# Side-chain replacements in an antibody Fv against the MPN domain of VV1_0825

The antibody Fv in this study covered a largely helical surface on the MPN domain of the UPF0758 protein VV1_0825 from Vibrio vulnificus. Two helical stretches and an adjoining loop presented a mixture of nonpolar and charged side chains.

Target sequence: ALTSPQHTKLYLSSMLRDRHREAFYVLFLDNQNRVIKDEVMFEGTIDAASVYPREVVKRALHYNAAALILAHNHPSGVAEPSQADRRITRRLSDALGLVDIRVLDHFVVGDGEVVSFAERGWI

Starting Fv: VH: QVQLVQSGAEVKKPGASVKVSCKGSGYDFSISLIHWVRQAPGQRLEWIGEILVIVDYEKYNQKFKGRVTLTVDISASTAYMELSSLRSEDTAVYYCARAGPKPDKPFPIWGQGTLVTVSS VL: DVVMTQSPLSLPVTPGEPASISCRSSQSVLYSKGINRLNWYLQKPGQSPQLLIYGASNRASGVPDRFSGSGSGTDFTLKISRVEAEDVGVYYCMQSLQPPYTFGQGTKVEIK

Predicted complex (target, then binder):
């Protein structure tokens, strides 16, 4: 179970750090913020053309999720989020918000560090 | 600017069906939650149902379940409401309205309304 | 279903005077963290409803500051500090917490 932001960062680093390609990972949560399911949803260069809000919304509804945590890795090792990462996050947050599903955070996993959108005040 | 434009008034006989269209413009139609609401003469507003455009997911007021079908045509940026087995008490103005992602769940944008008259 | 009850149902006012409309829900419309899913609409004669207040107290874009909303849980109030001729119409409260979403009976505001 993920009990703190620090535990979440460690878990996501273990899942994503060593990947050679970008992967977009989603944690689906219930209304008590317990993980129902986690999975890699998209692989390859993560941008507006490769992340499909329709598929994320479908999956969230299938699992009856109340909230999501998003994550992806940068194979370069640099965890700083791009403008594309910010735009995708906003678009997903808007789409999920239509059905009362909150995006709680988005983590970007680099080599040895993890950046949180929530800690940056972007969420 | 965001607009919803509905199809024109209809006169129907009892037992027929009616299909009202609601064309959206000025926003990303694929990220929309479209509601349908009606108002019979002298009566309060009554929610019929909603459709989430991006995944074609619907909820209906149980009062209308079995008689109402909500659909979308994303390529035409148009939502539709079809009401079957019409009765005289279905005479009303039918509205579409768009909700956004705000957690307060307002309906800030409404179509102009479509009068449907059911008479024998 | 959540029943929404408005009072008064008819409200004749003199221009320039305040007006107040009450809305009571049969169960709480509080969503989370102080967010009440209680909205107010004005339907002017011959027009579609227009959003005035959302989340119990937030004015929608373009709505004059003479309109204000208050309340939480089950009891809500819409106030117009100084009624103008253009404010004539029927005011509805609406809950958007629990499908089916439901409206009050309406309050007809008219100039006497």
């Amino acid at each position: 179970a993920l009990t703190s932001p620090q535990h979440t960062k460690l878990y996501l680093s273990s899942m994503l750090r060593d990947r050679h390609r970008e992967a977009f990972y989603v944690l689906f949560l219930d209304n008590q913020n317990r993980v129902i399911k986690d999975e890699v949803m998209f692989e390859g260069t993560i941008d507006a053309a490769s992340v499909y809000p329709r598929e994320v919304v479908k999956r969230a509804l299938h699992y009856n999720a109340a909230a999501l945590i998003l994550a992806h890795n940068h194979p370069s090792g640099v965890a700083e989020p791009s403008q594309a990462d910010r735009r995708i996050t906003r678009r997903l947050s808007d789409a999920l918000g239509l059905v009362d599903i909150r995006v709680l955070d988005h983590f970007v996993v680099g080599d040895g560090e993890v950046v949180s959108f929530a800690e940056r005040g972007w969420i | 600017q965001v607009q919803l434009v509905q199809s024109g008034a209809e006169v129907k006989k009892p037992g027929a069906s009616v299909k009202v269209s609601c064309k959206g413009s000025g926003y990303d139609f694929s990220i929309s939650l479209i509601h349908w609401v009606r108002q019979a003469p002298g009566q309060r507003l009554e929610w019929i149902g909603e459709i989430l455009v991006i995944v074609d997911y619907e909820k209906y007021n149980q009062k209308f379940k079995g008689r109402v079908t909500l659909t979308v045509d994303i390529s035409a940026s148009t939502a539709y409401m079809e009401l079957s087995s019409l009765r005289s008490e279905d005479t009303a103005v039918y509205y579409c309205a768009r909700a956004g992602p705000k957690p307060d769940k307002p309906f800030p944008i409404w179509g102009q309304g479509t009068l449907v008259t059911v008479s024998s | 279903d959540v029943v929404m009850t408005q009072s008064p149902l008819s409200l004749p006012v003199t221009p320039g005077e305040p007006a107040s409309i009450s809305c009571r829900s049969s169960q709480s419309v509080l969503y989370s963290k102080g967010i009440n899913r209680l909205n107010w609409y004005l339907q002017k004669p011959g027009q579609s409803p227009q959003l005035l207040i959302y989340g119990a107290s937030n004015r929608a874009s373009g709505v004059p500051d003479r309109f204000s909303g208050s309340g939480s849980g089950t009891d809500f109030t819409l106030k117009i500090s100084r009624v103008e001729a253009e404010d004539v119409g029927v005011y509805y409260c609406m809950q958007s917490l629990q499908p089916p979403y439901t409206f009050g009976q309406g309050t007809k505001v008219e100039i006497k």

Residues are numbered sequentially along each chain, not by an antibody convention. In the starting model, CDR-H1 lay against target Arg91 and Ala95, and CDR-H2 reached from the helix bearing target Arg54 to target Leu98 and Val99. CDR-H3 also met target Leu98, while light Arg37 formed a salt bridge with target Asp100.

All structures and effects on binding were computed predictions, and none was measured. Each candidate was built from, and compared with, the best design so far, called the baseline.

## Heavy L52M, I54E and V55E

Heavy Leu52 rested on target Leu98 and Val99, heavy Ile54 on target Pro53 and Arg54, and heavy Val55 on target Arg54, Val57 and Lys58. The candidate was predicted to bind far worse and had no reliable pose. Despite the basic residues nearby, the glutamates probably could not substitute for nonpolar packing.

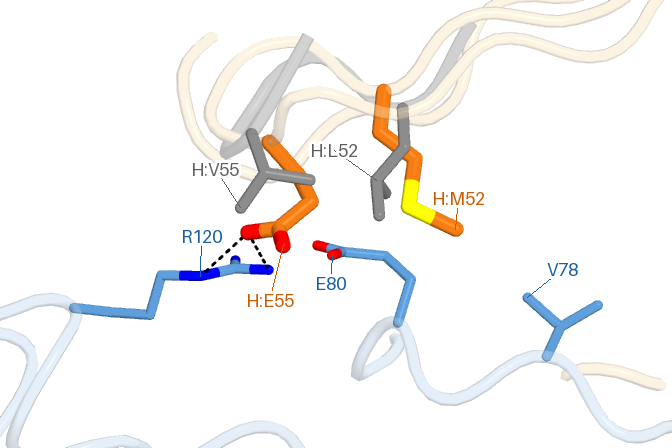
Heavy V55E and L52M near target Val78, Glu80 and Arg120, with the old binder overlaid on the new pose, old side chains gray, new ones orange and target residues blue. Only one of the repeated predictions is pictured each time, with dashes for its possible hydrogen bonds; the text goes by what most predictions agree on, which may be fewer bonds.

## Heavy I54F, A99H and K105Y

Heavy Ile54 lay against target Pro53 and Arg54. Heavy Ala99 grazed target Leu98, whose backbone accepted a hydrogen bond from heavy Lys105. Predicted affinity was much lower, and the Fv could not be placed with confidence. The bulky rings may have crowded the site, and the lysine's bond may have been missed.

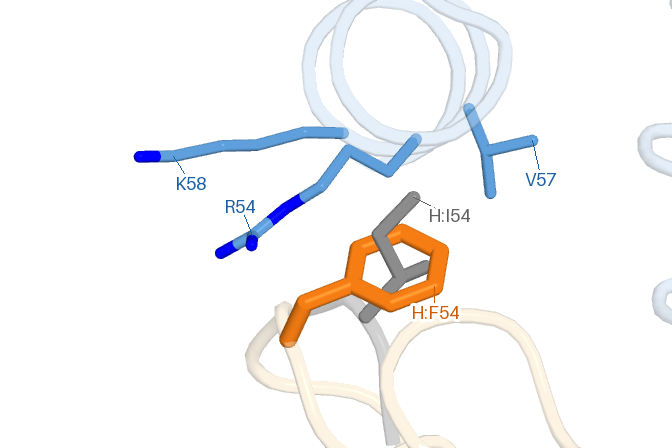
Heavy I54F with target Arg54, Val57 and Lys58, the old binder overlaid.

## Heavy D56E and G100P, light Y101F

Heavy Gly100 brushed target Leu98, whereas heavy Asp56 and light Tyr101 had no lasting contact. This candidate was predicted to bind far more tightly and became the baseline.

The new side chains added no contacts themselves. Elsewhere, heavy Ser30 gained a hydrogen bond to target Arg91 and heavy Ile54 reached target Val57, while heavy Leu33 left target Leu98. Proline restricts a backbone that glycine leaves flexible, so it may have steadied CDR-H3, although its effect was not isolated.

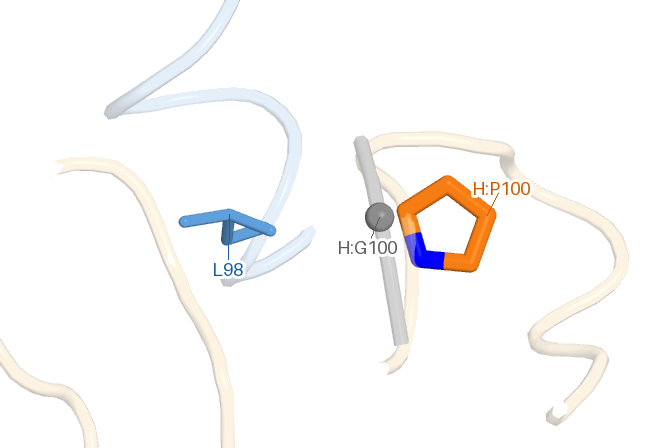
Heavy G100P beside target Leu98.

## Heavy Y57F, light A60Y and F101L

Heavy Tyr57 leaned on target Leu61, and neither light residue engaged the target. The replacements were predicted to be harmful. Heavy Phe57 did not keep the leucine contact, heavy Ile31 lost target Arg91, and heavy Pro101 lost target Gly97 and Leu98, though heavy Pro103 picked up that glycine. The missing hydroxyl or the light-chain changes may have shifted the loops.

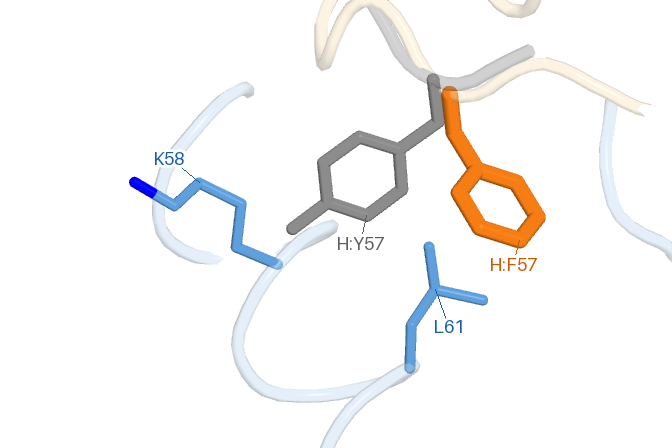
Heavy Y57F with target Lys58 and Leu61.

## Heavy I54E and V55Q, light Y31K

Heavy Ile54 and Val55 together covered target Pro53, Arg54, Val57 and Lys58, and light Tyr31 lay against target Asp100. The changes were expected to reduce affinity sharply, and no dependable pose emerged. Polar groups at the CDR-H2 tip again seemed a poor match for a surface that includes the hydrocarbon stems of arginine and lysine.

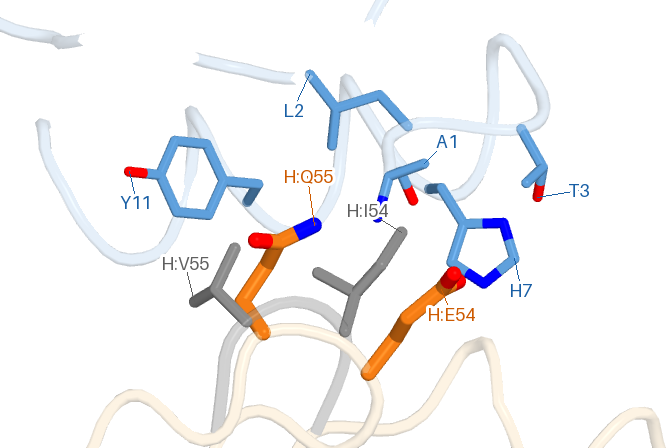
Heavy I54E and V55Q near target Leu2, His7 and Tyr11, the old binder overlaid.

## Heavy I31D, Y57K and P100M

Heavy Ile31 sat among target Arg91, Asp94 and Ala95, heavy Tyr57 met target Leu61, and heavy Pro100 grazed target Leu98. The candidate was predicted to bind much more weakly, with its placement uncertain. Plausible causes included repulsion between the new aspartate and target Asp94, and loss of the proline's rigidity.

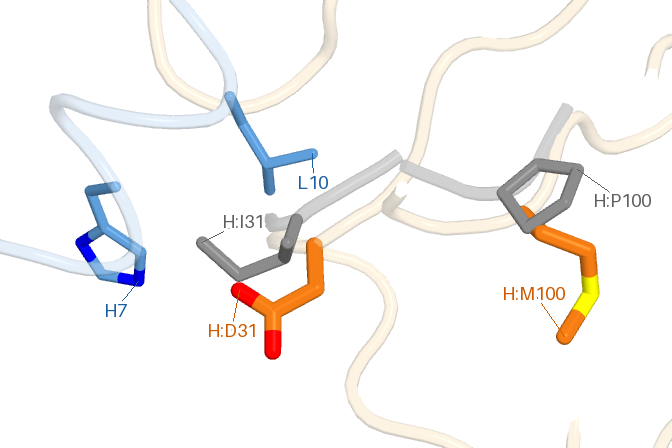
Heavy I31D and P100M near target His7 and Leu10, the old binder overlaid.

## Heavy I31K, L52I and P106Y

Heavy Ile31 contacted target Arg91, Asp94 and Ala95, and heavy Leu52 covered target Leu98 and Val99. Heavy Pro106 had no steady partner. Predicted affinity fell steeply, and the pose was too doubtful for contacts to be assigned. A charge beside target Arg91, or altered branching over target Leu98, may have spoiled the fit.

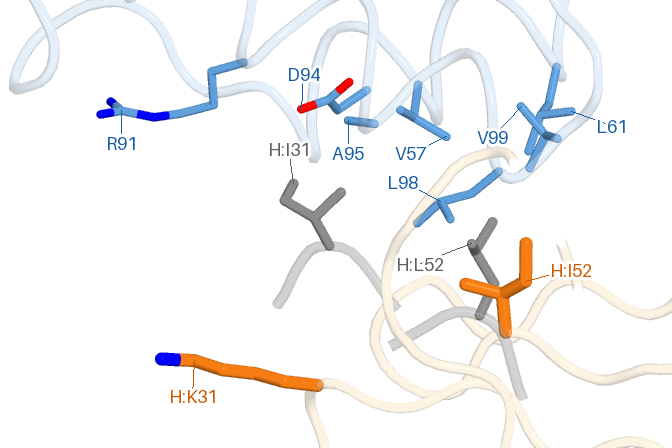
Heavy L52I and I31K with target Arg91, Asp94, Ala95, Leu98 and Val99.

## Heavy I31W, A99W and P100V

Heavy Ile31 fitted against the helix around target Ala95, while heavy Ala99 and Pro100 only skimmed target Leu98. This set was predicted to be very harmful and gave no trustworthy pose. The tryptophans were probably too large, and the proline's constraint was removed as well.

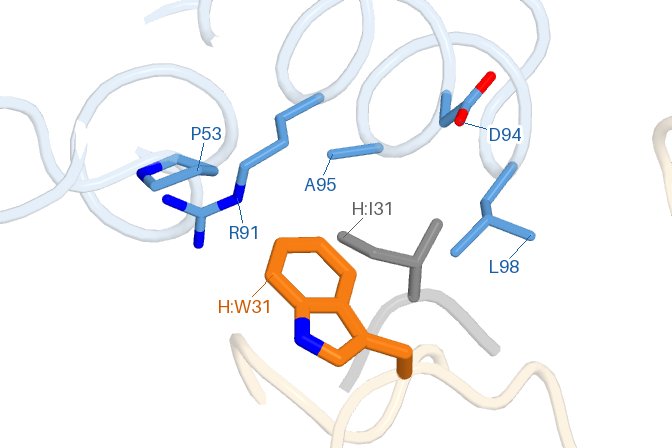
Heavy I31W with target Pro53, Arg91, Asp94, Ala95 and Leu98.

## Heavy S30T, Y57F and A99I

Heavy Ser30 hydrogen-bonded to target Arg91, heavy Tyr57 touched target Leu61, and heavy Ala99 just reached target Leu98. The candidate was predicted to bind worse. Threonine kept the hydrogen bond and isoleucine remained a marginal contact, but phenylalanine again lost target Leu61. That loss may have contributed, even though heavy Leu33 regained target Leu98.

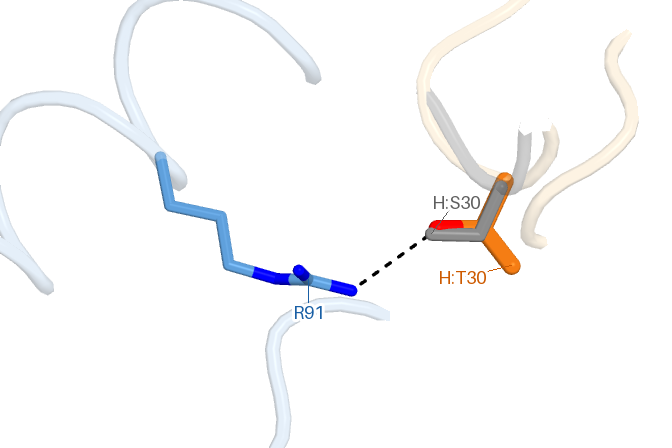
Heavy S30T beside target Arg91.

## Heavy S30E, light S32R and P99T

Of the old residues, only heavy Ser30 engaged the target, through its hydrogen bond to target Arg91. Predicted affinity was higher, and the candidate became the baseline.

Heavy Glu30 formed a salt bridge with target Arg91, a residue also paired with heavy Asp28. Exchanging a neutral partner for a charged one was the likeliest source of the gain. Light Arg32 came close to target Arg102, a potentially repulsive pairing that was apparently tolerated.

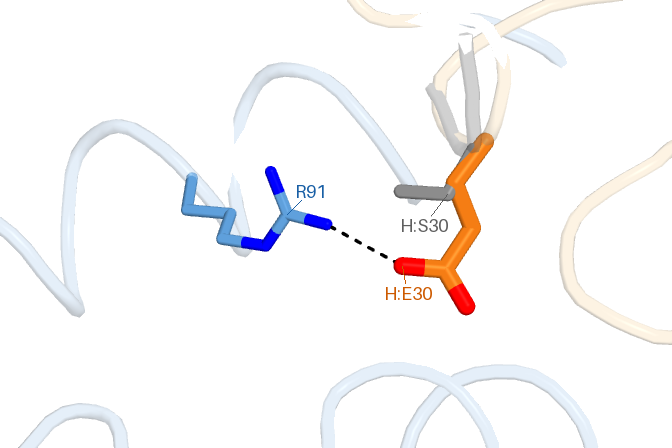
Heavy S30E beside target Arg91.

## Heavy A99T and D104G, light Y31F

Heavy Ala99 brushed target Leu98, heavy Asp104 had no stable contact, and light Tyr31 rested on target Asp100. The replacements were predicted to be harmless but offered no gain, so they were not kept. Light Phe31 preserved the packing, suggesting that the hydroxyl was dispensable. Heavy Leu33 gained target Leu98 and light Arg32 settled against target Arg102, while heavy Pro101 lost target Gly97.

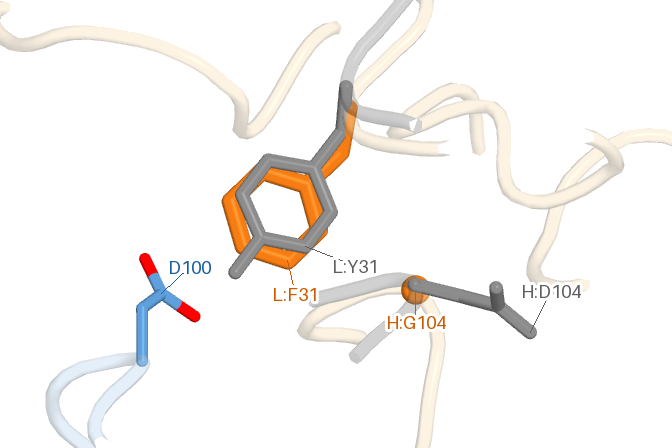
Light Y31F and heavy D104G with target Asp100.

## Heavy E30T, K102N and P108D

Heavy Glu30 was paired with target Arg91, whereas heavy Lys102 and Pro108 made no persistent contact. The candidate was predicted to bind far worse and lacked a convincing pose. Threonine cannot form the salt bridge, and the other replacements may have disturbed the shape of CDR-H3.

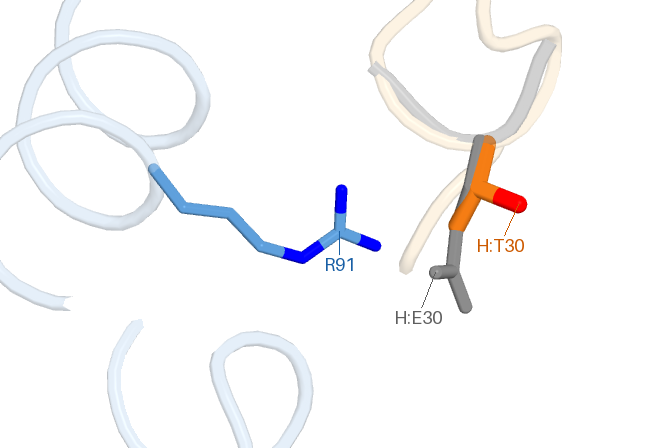
Heavy E30T beside target Arg91.

## Heavy L52I and Y57F, light R32N

Heavy Leu52 spanned target Leu98 and Val99, heavy Tyr57 met target Leu61, and light Arg32 lay near target Arg102. The changes were expected to reduce affinity greatly.

Heavy Ile52 reached only target Val99. Heavy Ile54 lost target Val57, and heavy Val55 lost target Arg54 and Lys58, although heavy Phe57 kept target Leu61 this time. Light Asn32 had no steady partner, and light Lys33 now approached target Arg102. Isoleucine branches closer to the backbone than leucine, which may have displaced the CDR-H2 tip.

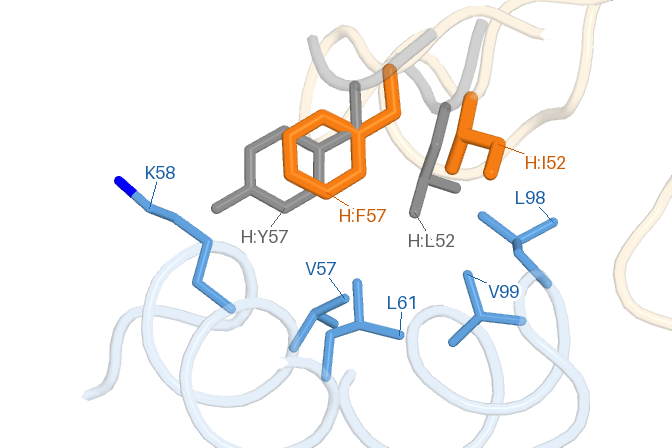
Heavy L52I and Y57F with target Val57, Lys58, Leu61, Leu98 and Val99.

## Heavy E30T, A99I and K102N

Heavy Glu30 bridged to target Arg91, heavy Ala99 skimmed target Leu98, and heavy Lys102 had no regular contact. Predicted affinity was much lower. Heavy Thr30 scarcely reached the arginine, and the other new residues added nothing. Heavy Ile31, Val55 and Tyr57 lost target Arg91, Arg54 and Leu61, respectively, despite added packing around target Gly97 and Leu98. The salt bridge may therefore have helped seat neighboring residues.

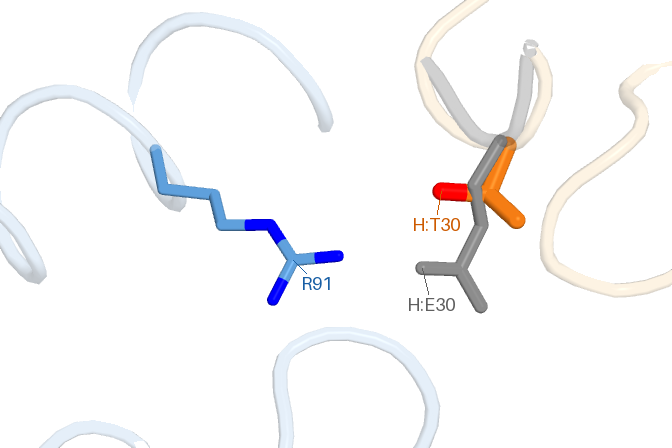
Heavy E30T with target Arg91.

## Heavy E30T, light R32N and K33D

Heavy Glu30 held target Arg91, light Arg32 was near target Arg102, and light Lys33 had no lasting partner. The candidate was predicted to bind far more weakly.

Heavy Thr30 made only a hydrogen bond to target Arg91, and light Asn32 bonded to target Asn31. Heavy Lys105 lost a salt bridge to target Asp100, and heavy Ile54 lost target Val57. Relieving the arginine pairing apparently did not make up for the missing salt bridges.

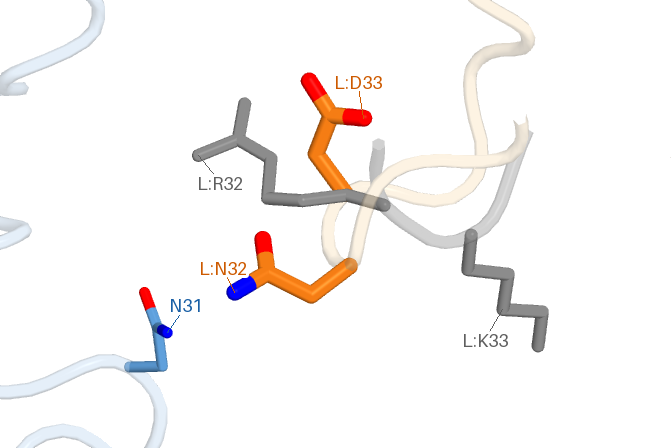
Light R32N and K33D near target Asn31, the old binder overlaid.

## Heavy A99T and P106A, light Y31F

Heavy Ala99 grazed target Leu98, heavy Pro106 had no steady contact, and light Tyr31 lay on target Asp100. The set was predicted to be slightly helpful and became the baseline.

The replaced positions kept their roles. Heavy Leu33 gained target Leu98, light Arg32 packed against target Arg102, and heavy Pro101 lost target Gly97. The same shifts had appeared in the neutral candidate carrying heavy D104G instead of P106A, so the contacts did not explain the small gain.

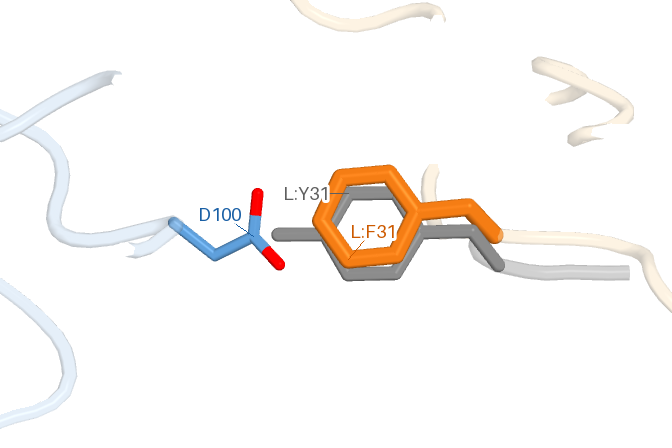
Light Y31F beside target Asp100.

## Heavy E58P and P103L, light K33N

Heavy Glu58, heavy Pro103 and light Lys33 all lacked stable target contacts. Predicted affinity was essentially unchanged, and the baseline stood. The new residues found no partners either. Light Arg32 left target Arg102 for a hydrogen bond with target Asn31, but heavy Lys102 approached the like-charged target Arg90 and heavy Val55 lost target Arg54. These effects may have canceled.

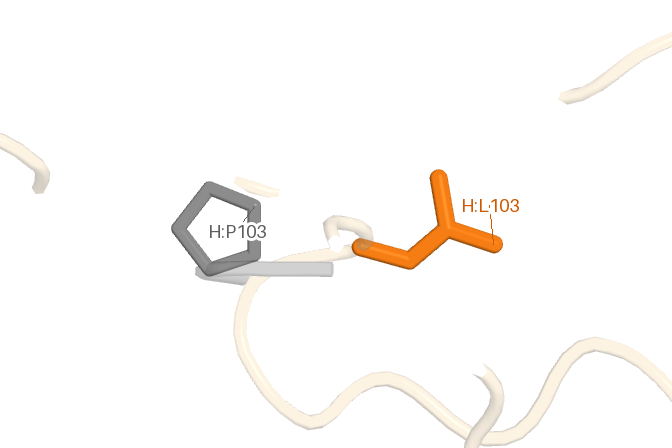
Heavy P103L, the old binder overlaid, with no target residue close enough to be drawn.

## The final design and what the target favored

The best design was the candidate that added heavy A99T and P106A and light Y31F. It also inherited heavy S30E, D56E and G100P and light S32R, P99T and Y101F. It was predicted to bind far better than the starting Fv, with a confidently modelled interface.

Final Fv: VH: QVQLVQSGAEVKKPGASVKVSCKGSGYDFEISLIHWVRQAPGQRLEWIGEILVIVEYEKYNQKFKGRVTLTVDISASTAYMELSSLRSEDTAVYYCARTPPKPDKAFPIWGQGTLVTVSS VL: DVVMTQSPLSLPVTPGEPASISCRSSQSVLFRKGINRLNWYLQKPGQSPQLLIYGASNRASGVPDRFSGSGSGTDFTLKISRVEAEDVGVYYCMQSLQTPFTFGQGTKVEIK

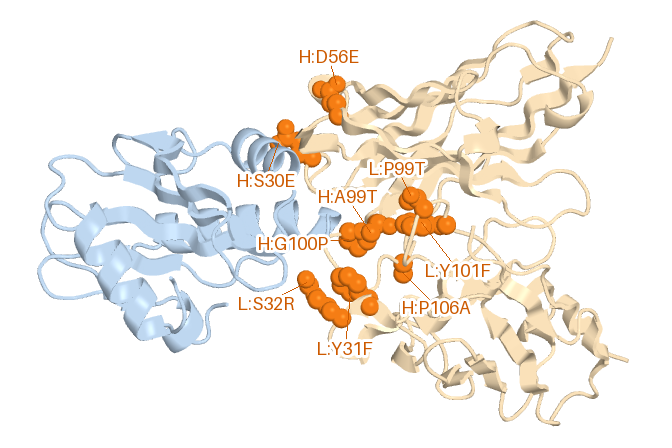
The final complex, with the target pale blue, the binder pale orange and side chains that differ from the start as orange spheres.

The predictions favored a center of medium-sized aliphatic side chains: heavy Ile31 against target Ala95 and its neighbors, heavy Leu33 and Leu52 around target Leu98, and heavy Ile54 and Val55 along target Pro53 to Lys58. Tyrosine was preferred at heavy position 57, beside target Leu61. In CDR-H3, heavy Pro101 covered target Asp94 and Leu98, while heavy Pro100 may have held the loop in shape.

At the edges, they favored complementary charges, with heavy Asp28 and Glu30 facing target Arg91, and heavy Lys105 and light Arg37 facing target Asp100. Either tyrosine or phenylalanine served at light position 31.

The predictions argued against polar, charged or bulky replacements in the aliphatic center, against even isoleucine or methionine at heavy position 52, and against giving up heavy Glu30 or Pro100. Because the replacements always came in groups, each of these preferences remained an inference.